# Nanobody mutations against the ribonuclease VapC

The nanobody covered a mostly helical surface of the bacterial ribonuclease VapC, where acidic side chains lay beside a hydrophobic patch of leucines and aromatic rings. Nothing here was measured in an experiment: all structures and effects on binding were predicted by computation.

Target sequence: MKRYVLDSHAMIAFFEDEAGADAVAALLREFLANKAKGYMSVVNWGEICYSTMREQGREEAEKVLLQFAKYPIELVDADQVLTHEAAKLKGAYRIAYADCFAAALSLKLKAILVTGDPEFRQLEEKVSIQWIHPNG

Starting nanobody: EVQLVESGGGLVQPGGSLRLSCAASGFIIQLYGMSWVRQAPGKGLEWIGRIARSGRKSYNPSLQSLVTISRDNSKNTLYLQMNSLRAEDTATYYCARAKGYDPWGMDYWGQGTTVTVSS

Predicted starting complex, target first:
């Protein structure tokens, strides 16, 4: 059974009907059918929260988080071990710290990272990436 | 195969209320945006509103006080609640699956259900 880690970019694209939203919908269908497993770091979950708060206000952010909870995506806490792996990636690459948590989780779980954020091109040799649209 | 089947139309008195249903098959409605559109006899299409994948709702400003869009994910069904109906609300009502960000972006349509508001 394939394992996928979704970052905040992928889930926001899905919620906002942006480019790549249908690719994310197809993965969510696989998770709902128990044909694959979806994961997200709580750090990236937090990015969904504050990004939605900033763009659409606190009430809309609460609604988005309630909807997110209906999808079978396992939230993974950022313990000291995972944080250390994310920090090593942050020290080696010019990638946002929260993105380093998505990458670290993908490595830990031997999972495919699902994103449209081009910053992750720096990690293509290290992390298996499924891009949500053709131009990555 | 993707199908959308509207129901619940009929004759209603002015001032009355009606709830339309749109049963979806071939896809999971909570993974897509969904829209309602209507067409009065001899007129063009009028967009009513949309519910996004996030559950966020948006409405035609001229109709927003009269209508409410909702969905029941366990029944794979979209709803349109209409209140305080008037003769000008007589129309065929369609549900559609949203595609992209454009309010008029829709890839699958139902066949419609007819609402007649008359004394």
């Amino acid at each position: 059974m394939k394992r996928y880690v979704l970052d905040s970019h992928a889930m926001i694209a899905f919620f906002e009907d942006e480019a790549g939203a249908d690719a994310v919908a197809a993965l969510l269908r696989e998770f709902l059918a128990n044909k694959a497993k979806g994961y997200m770091s709580v750090v990236n979950w937090g990015e969904i929260c504050y990004s939605t708060m900033r763009e659409q206000g606190r009430e809309e952010a609460e609604k988005v988080l309630l909807q997110f909870a209906k999808y079978p995506i396992e939230l993974v806490d950022a313990d000291q071990v995972l944080t250390h792996e994310a920090a090593k990636l942050k020290g080696a690459y010019r990638i946002a710290y929260a993105d380093c948590f998505a990458a670290a989780l993908s490595l830990k779980l031997k999972a495919i990272l699902v994103t449209g954020d081009p910053e992750f091109r720096q990690l293509e040799e290290k992390v298996s990436i499924q891009w949500i649209h053709p131009n990555g | 195969e993707v199908q959308l089947v509207e129901s619940g139309g009929g004759l209603v008195q002015p001032g009355g209320s009606l709830r339309l249903s749109c049963a979806a098959s071939g896809f999971i409605i909570q993974l897509y945006g969904m829209s309602w559109v209507r067409q009065a006899p001899g007129k063009g299409l009028e967009w009513i509103g949309r519910i996004a994948r996030s559950g966020r709702k948006s409405y035609n400003p001229s109709l927003q006080s009269l209508v409410t869009i909702s969905r029941d994910n366990s029944k794979n069904t979209l709803y349109l609640q209409m209140n305080s109906l008037r003769a000008e609300d007589t129309a065929t009502y369609y549900c559609a699956r949203a595609k992209g960000y454009d309010p008029w972006g829709m890839d699958y349509w139902g066949q419609g259900t007819t609402v007649t508001v008359s004394s």

Numbering runs sequentially along each chain, not by an antibody scheme. At the start, the binder's CDR1 residues Ile28, Gln30 and Leu31 covered the patch around target Leu28, Leu32 and Tyr71. In CDR2, Arg53 formed salt bridges with target Asp17 and Asp22, Ser54 rested on target Phe15, and Arg56 reached target Glu16. Each mutant was built on, and compared with, the best design so far.

## R56Y

The CDR2 mutation R56Y was expected to hurt and was not kept. Arg56 had formed a salt bridge with target Glu16 and a hydrogen bond to target Gln56. The mutant could not be placed reliably on VapC, possibly because neutral tyrosine cannot replace that charge pairing.

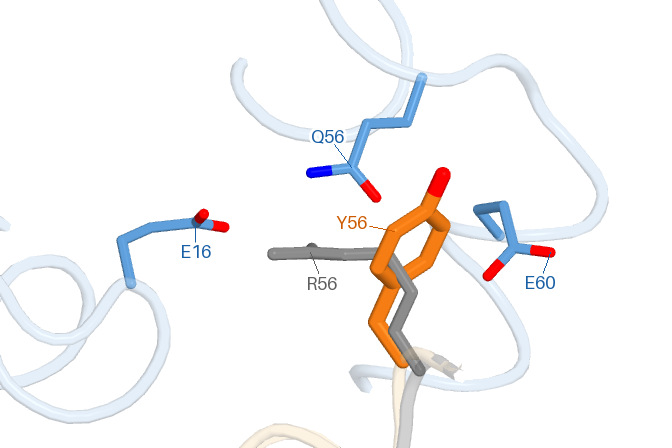
R56Y, with the old side chain in gray, the new one in orange, and target Glu16, Gln56 and Glu60 in blue. These views use one predicted model apiece and draw its polar contacts as dashes; the description keeps to bonds found in a majority of the models.

## Q30T

Q30T, in CDR1, was inferior by the score and was dropped. Gln30 had lain against target Tyr71 and hydrogen-bonded to it through the backbone. The mutant's binding position was uncertain, but threonine may be too short and polar to cover the ring well.

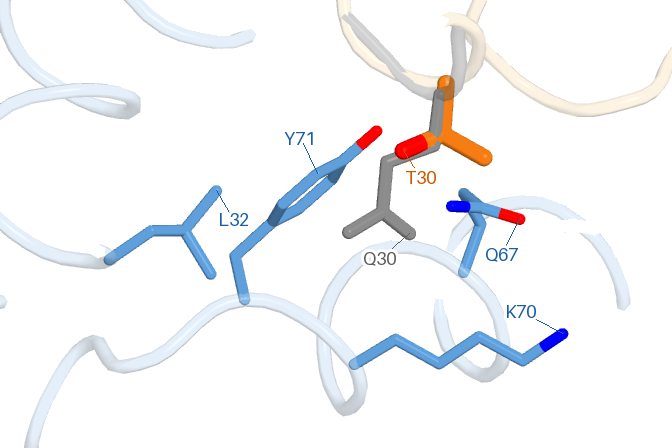
Q30T beside target Leu32, Gln67, Lys70 and Tyr71.

## I28M

The predicted effect of I28M in CDR1 was neutral, so the starting design stayed. Methionine leaned on target Leu32 as isoleucine had, one hydrophobic side chain standing in for another. Elsewhere, binder Arg53 gained packing against target Asp17, while binder Gln30 lost its packing against target Tyr71.

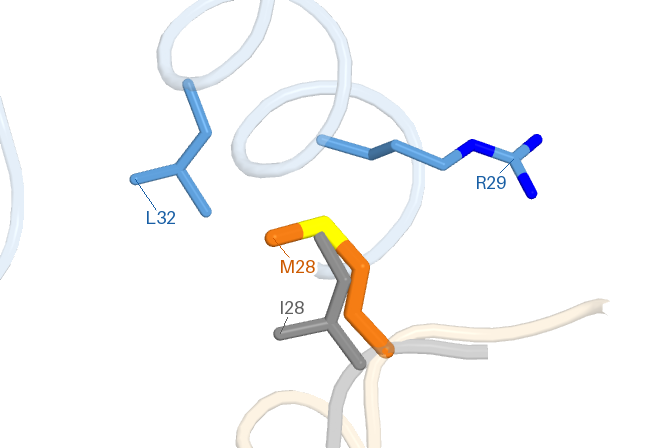
I28M with target Arg29 and Leu32.

## G100S

In CDR3, G100S had a negative predicted effect and was set aside. Gly100 had only grazed target Asp17, and the serine mutant gave no dependable model of the complex. The loop may need the small size or backbone freedom of glycine.

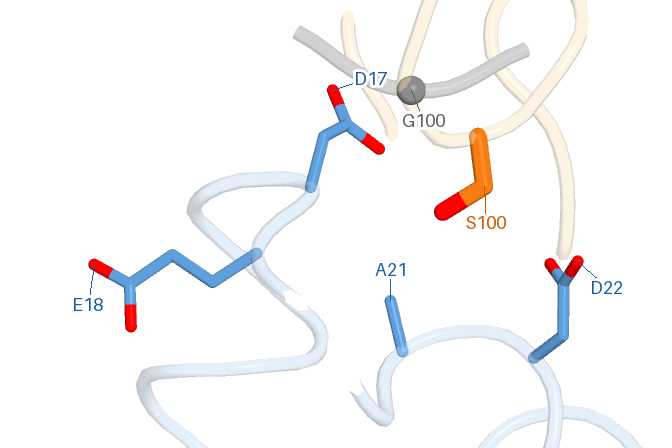
G100S near target Asp17, Glu18, Ala21 and Asp22.

## Y101R

Y101R, also in CDR3, was expected to help and was carried forward. Tyr101 had made little contact with target Glu16 and Asp17. Arginine formed a salt bridge with Glu16 and a hydrogen bond to its backbone, suggesting that a long, positive side chain suited this acidic stretch better than a ring.

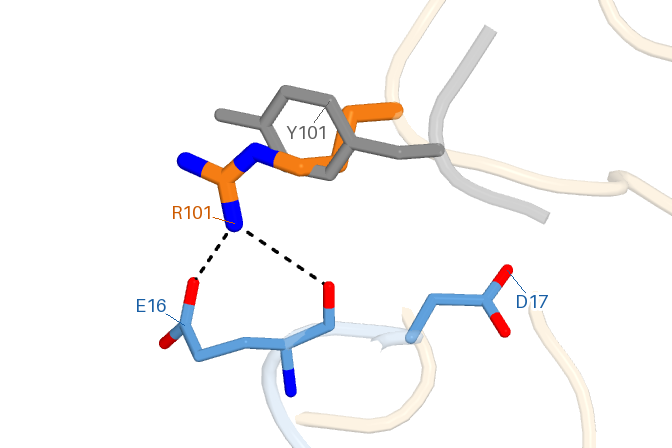
Y101R next to target Glu16 and Asp17.

## G100Y

The G100Y mutant was far inferior by the score and was discarded. In the best design so far, which now carried Arg101, Gly100 made a backbone hydrogen bond to target Asp17. With tyrosine, no convincing binding arrangement emerged, perhaps because the ring obstructed that close approach.

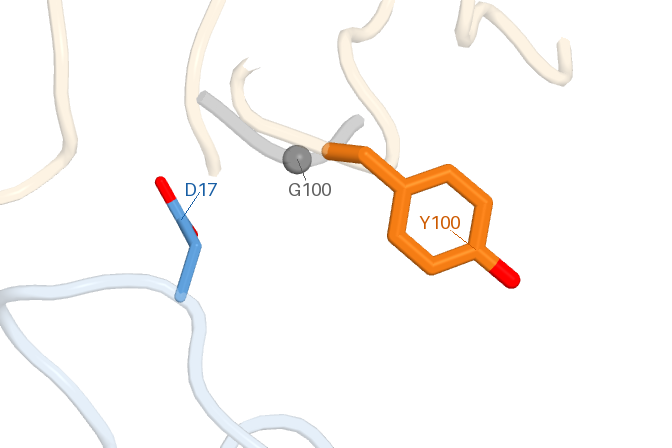
G100Y with target Asp17.

## L31R

L31R in CDR1 was expected to hurt greatly, and leucine stayed. Leu31 had nestled among target Leu28, Arg29, Leu32 and Tyr71, whereas the mutant's placement was unreliable. Arginine would probably bring a charge into a largely nonpolar site, next to another positive residue.

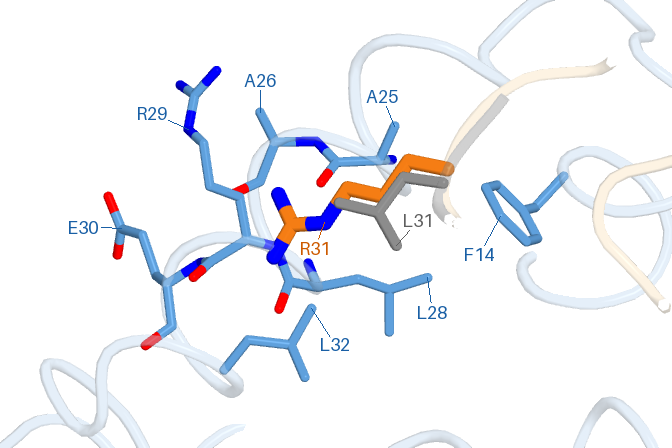
L31R laid onto the earlier design's pose, with target residues including Phe14, Leu28, Arg29 and Leu32.

## G100H

The predicted effect of G100H was strongly negative, and it was not adopted. Glycine had hydrogen-bonded through its backbone to target Asp17, while histidine's contacts could not be assigned with confidence. As with serine and tyrosine, the added side chain may have disturbed the loop's fit.

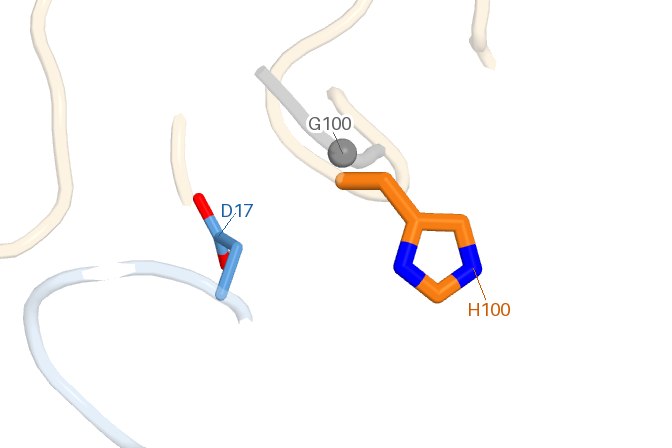
G100H beside target Asp17.

## I28L

I28L was superior by the score and joined Y101R in the best design so far. Ile28 had by then packed against target Arg29 and Leu32, but leucine only brushed them. Binder Gln30 also lost its packing against target Tyr71. These lighter contacts did not explain the gain.

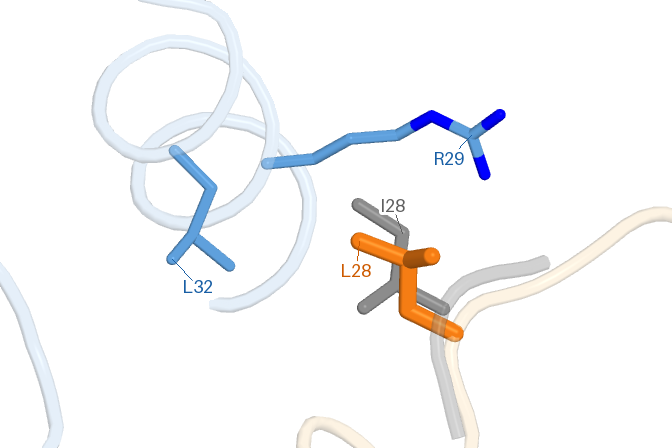
I28L alongside target Arg29 and Leu32.

## G100H in the I28L background

Repeated on the updated design, G100H was again expected to hurt badly and was rejected. Histidine scarcely met target Asp17, and glycine's backbone hydrogen bond was gone. Three contacts appeared elsewhere without making up the difference: binder Leu28 packed against target Leu32, binder Arg50 paired with target Asp17, and binder Arg101 regained a hydrogen bond to the backbone of target Glu16.

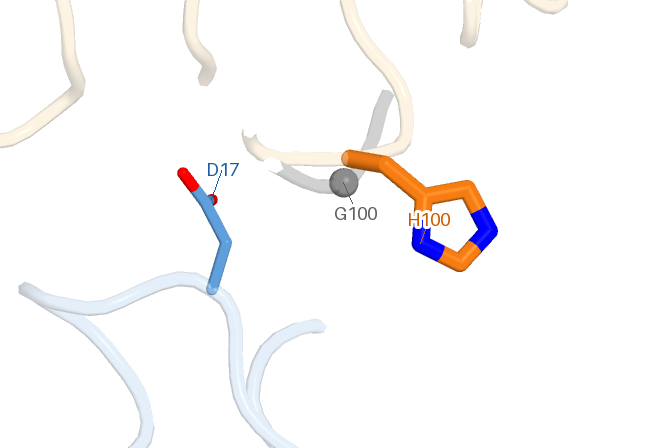
G100H in the I28L background, with target Asp17.

## S54Y

S54Y in CDR2 had a negative predicted effect and was left out. Serine had touched only target Phe15, whereas tyrosine also reached target Lys63, Val64 and Gln67. Binder Arg53 gained a hydrogen bond to the backbone of target Phe14, and binder Arg101 a salt bridge with target Glu16. Tyrosine hydrogen-bonded to target Gln56 as well, but binder Arg56 lost its own bond there. Accommodating the larger side chain may have cost more than the new contacts returned.

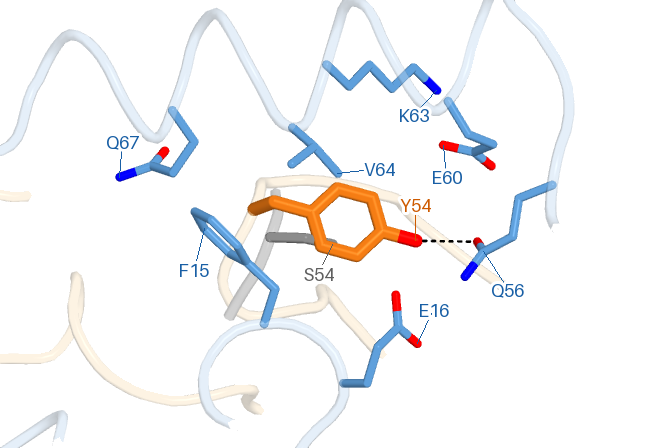
S54Y among target Phe15, Gln56, Lys63, Val64 and Gln67.

## K99N

By the score, the CDR3 mutant K99N was inferior, so lysine remained. Lys99 had formed a salt bridge with target Asp22, while the shorter, neutral asparagine found no consistent partner. Losing the charge pair probably outweighed the hydrogen bond that binder Arg101 gained to the backbone of target Glu16.

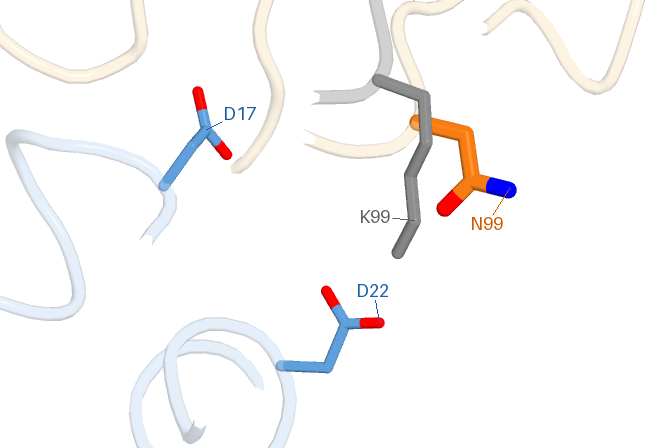
K99N near target Asp17 and Asp22.

## L31F

L31F had a large negative predicted effect and was not retained. Leucine had fitted against target Leu28, Arg29, Leu32 and Tyr71, but the phenylalanine mutant yielded no trustworthy complex. Both residues are hydrophobic, which pointed to size or shape as the likely problem.

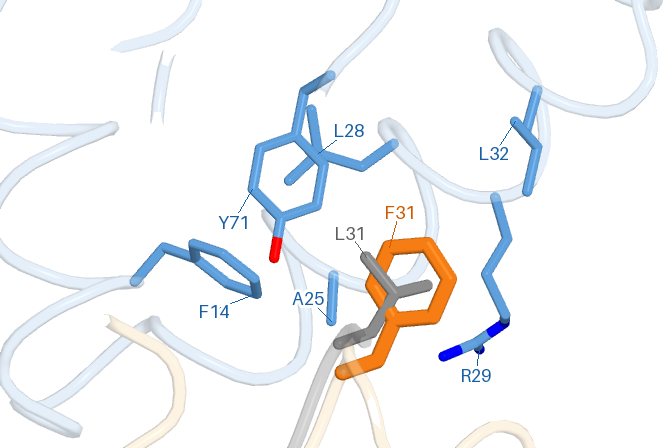
L31F amid target Phe14, Leu28, Arg29, Leu32 and Tyr71.

## Q30I

The predicted effect of Q30I was positive, and it was kept along with I28L and Y101R. Gln30 had been resting on target Leu32, with a backbone hydrogen bond to target Tyr71. Isoleucine preserved that bond and packed against Tyr71, while binder Leu28 settled onto target Leu32. Threonine is similarly branched but had been expected to hurt, so the benefit may have come from isoleucine's larger nonpolar surface.

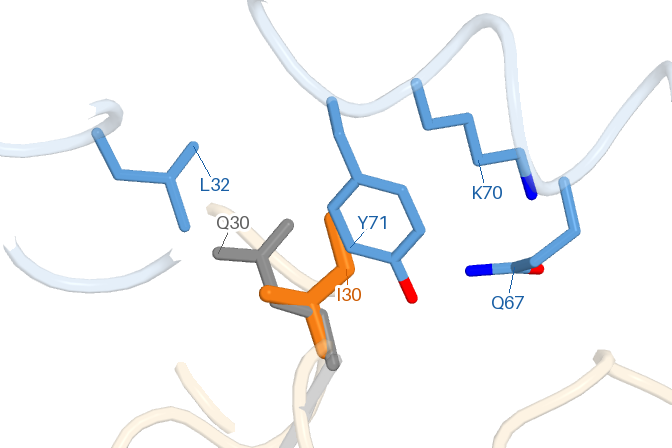
Q30I with target Leu32, Gln67, Lys70 and Tyr71.

## L31F in the Q30I background

With Ile30 in place, L31F was still far inferior by the score and was dropped. Phenylalanine kept leucine's contacts with target Leu28, Arg29, Leu32 and Tyr71, but lacked the one leucine now made with target Phe14. Binder Arg53 moved its hydrogen bond from the backbone of target Ala21 to that of Phe14. Binder Ile30 gained packing against target Lys70, and binder Tyr32 a hydrogen bond to target Arg29. The rigid ring may have pushed the interface into a poorer fit.

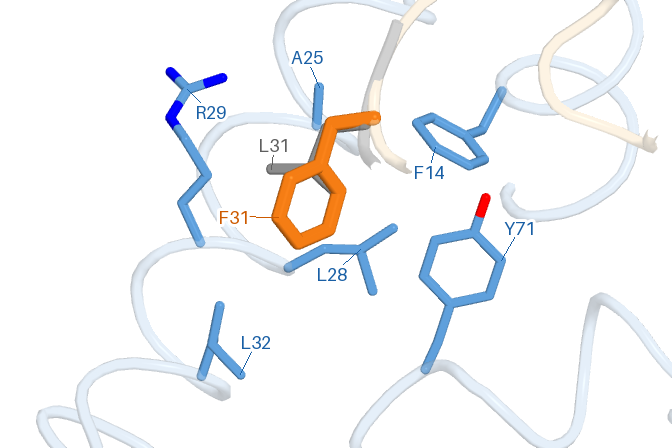
L31F in the Q30I background, with target Phe14, Leu28, Arg29, Leu32 and Tyr71.

## S54Q

S54Q was expected to hurt, and serine stayed. Glutamine kept serine's contact with target Phe15 and added target Val64, while binder Arg53 again switched its hydrogen bond from the backbone of target Ala21 to that of Phe14. The Phe14 bond had also appeared with S54Y, hinting that larger residues here shifted the neighbouring arginine.

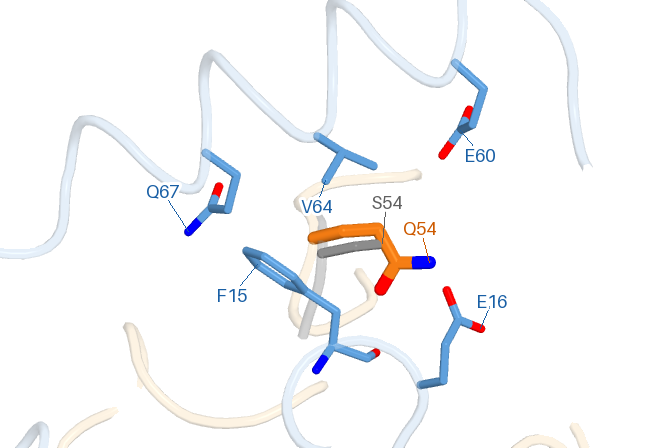
S54Q beside target Phe15, Glu16, Glu60, Val64 and Gln67.

## I28L, Q30I and Y101R together

The best design overall carried I28L, Q30I and Y101R. It was far superior to the start by the score, and its interface was predicted with confidence.

Final nanobody: EVQLVESGGGLVQPGGSLRLSCAASGFLIILYGMSWVRQAPGKGLEWIGRIARSGRKSYNPSLQSLVTISRDNSKNTLYLQMNSLRAEDTATYYCARAKGRDPWGMDYWGQGTTVTVSS

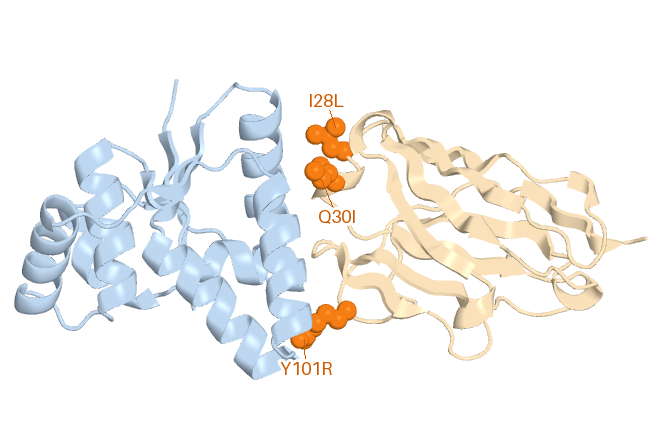
The whole final complex, with VapC in pale blue, the nanobody in pale orange, and the I28L, Q30I and Y101R side chains as orange spheres.

## What VapC wanted from a binder

On the hydrophobic patch, the predictions favored aliphatic CDR1 residues: Leu31 among target Phe14, Leu28, Arg29, Leu32 and Tyr71, Ile30 on target Tyr71, and binder Leu28 on target Leu32.

Along the acidic surface they favored positive charge, with binder Arg53 pairing with target Asp17 and Asp22, and binder Lys99 with Asp22. Arginine was also preferred to tyrosine at binder positions 56 and 101, although neither kept its salt bridge to target Glu16 in the final model, where Arg56 lay against target Glu60.

The predictions favored keeping binder Gly100 and Ser54 small, the first for its backbone approach to target Asp17 and the second against target Phe15. They argued against enlarging either, even when that added contacts, and against threonine at binder position 30 or asparagine at 99. The largest predicted penalties came from a ring at position 100 and from arginine or phenylalanine at position 31.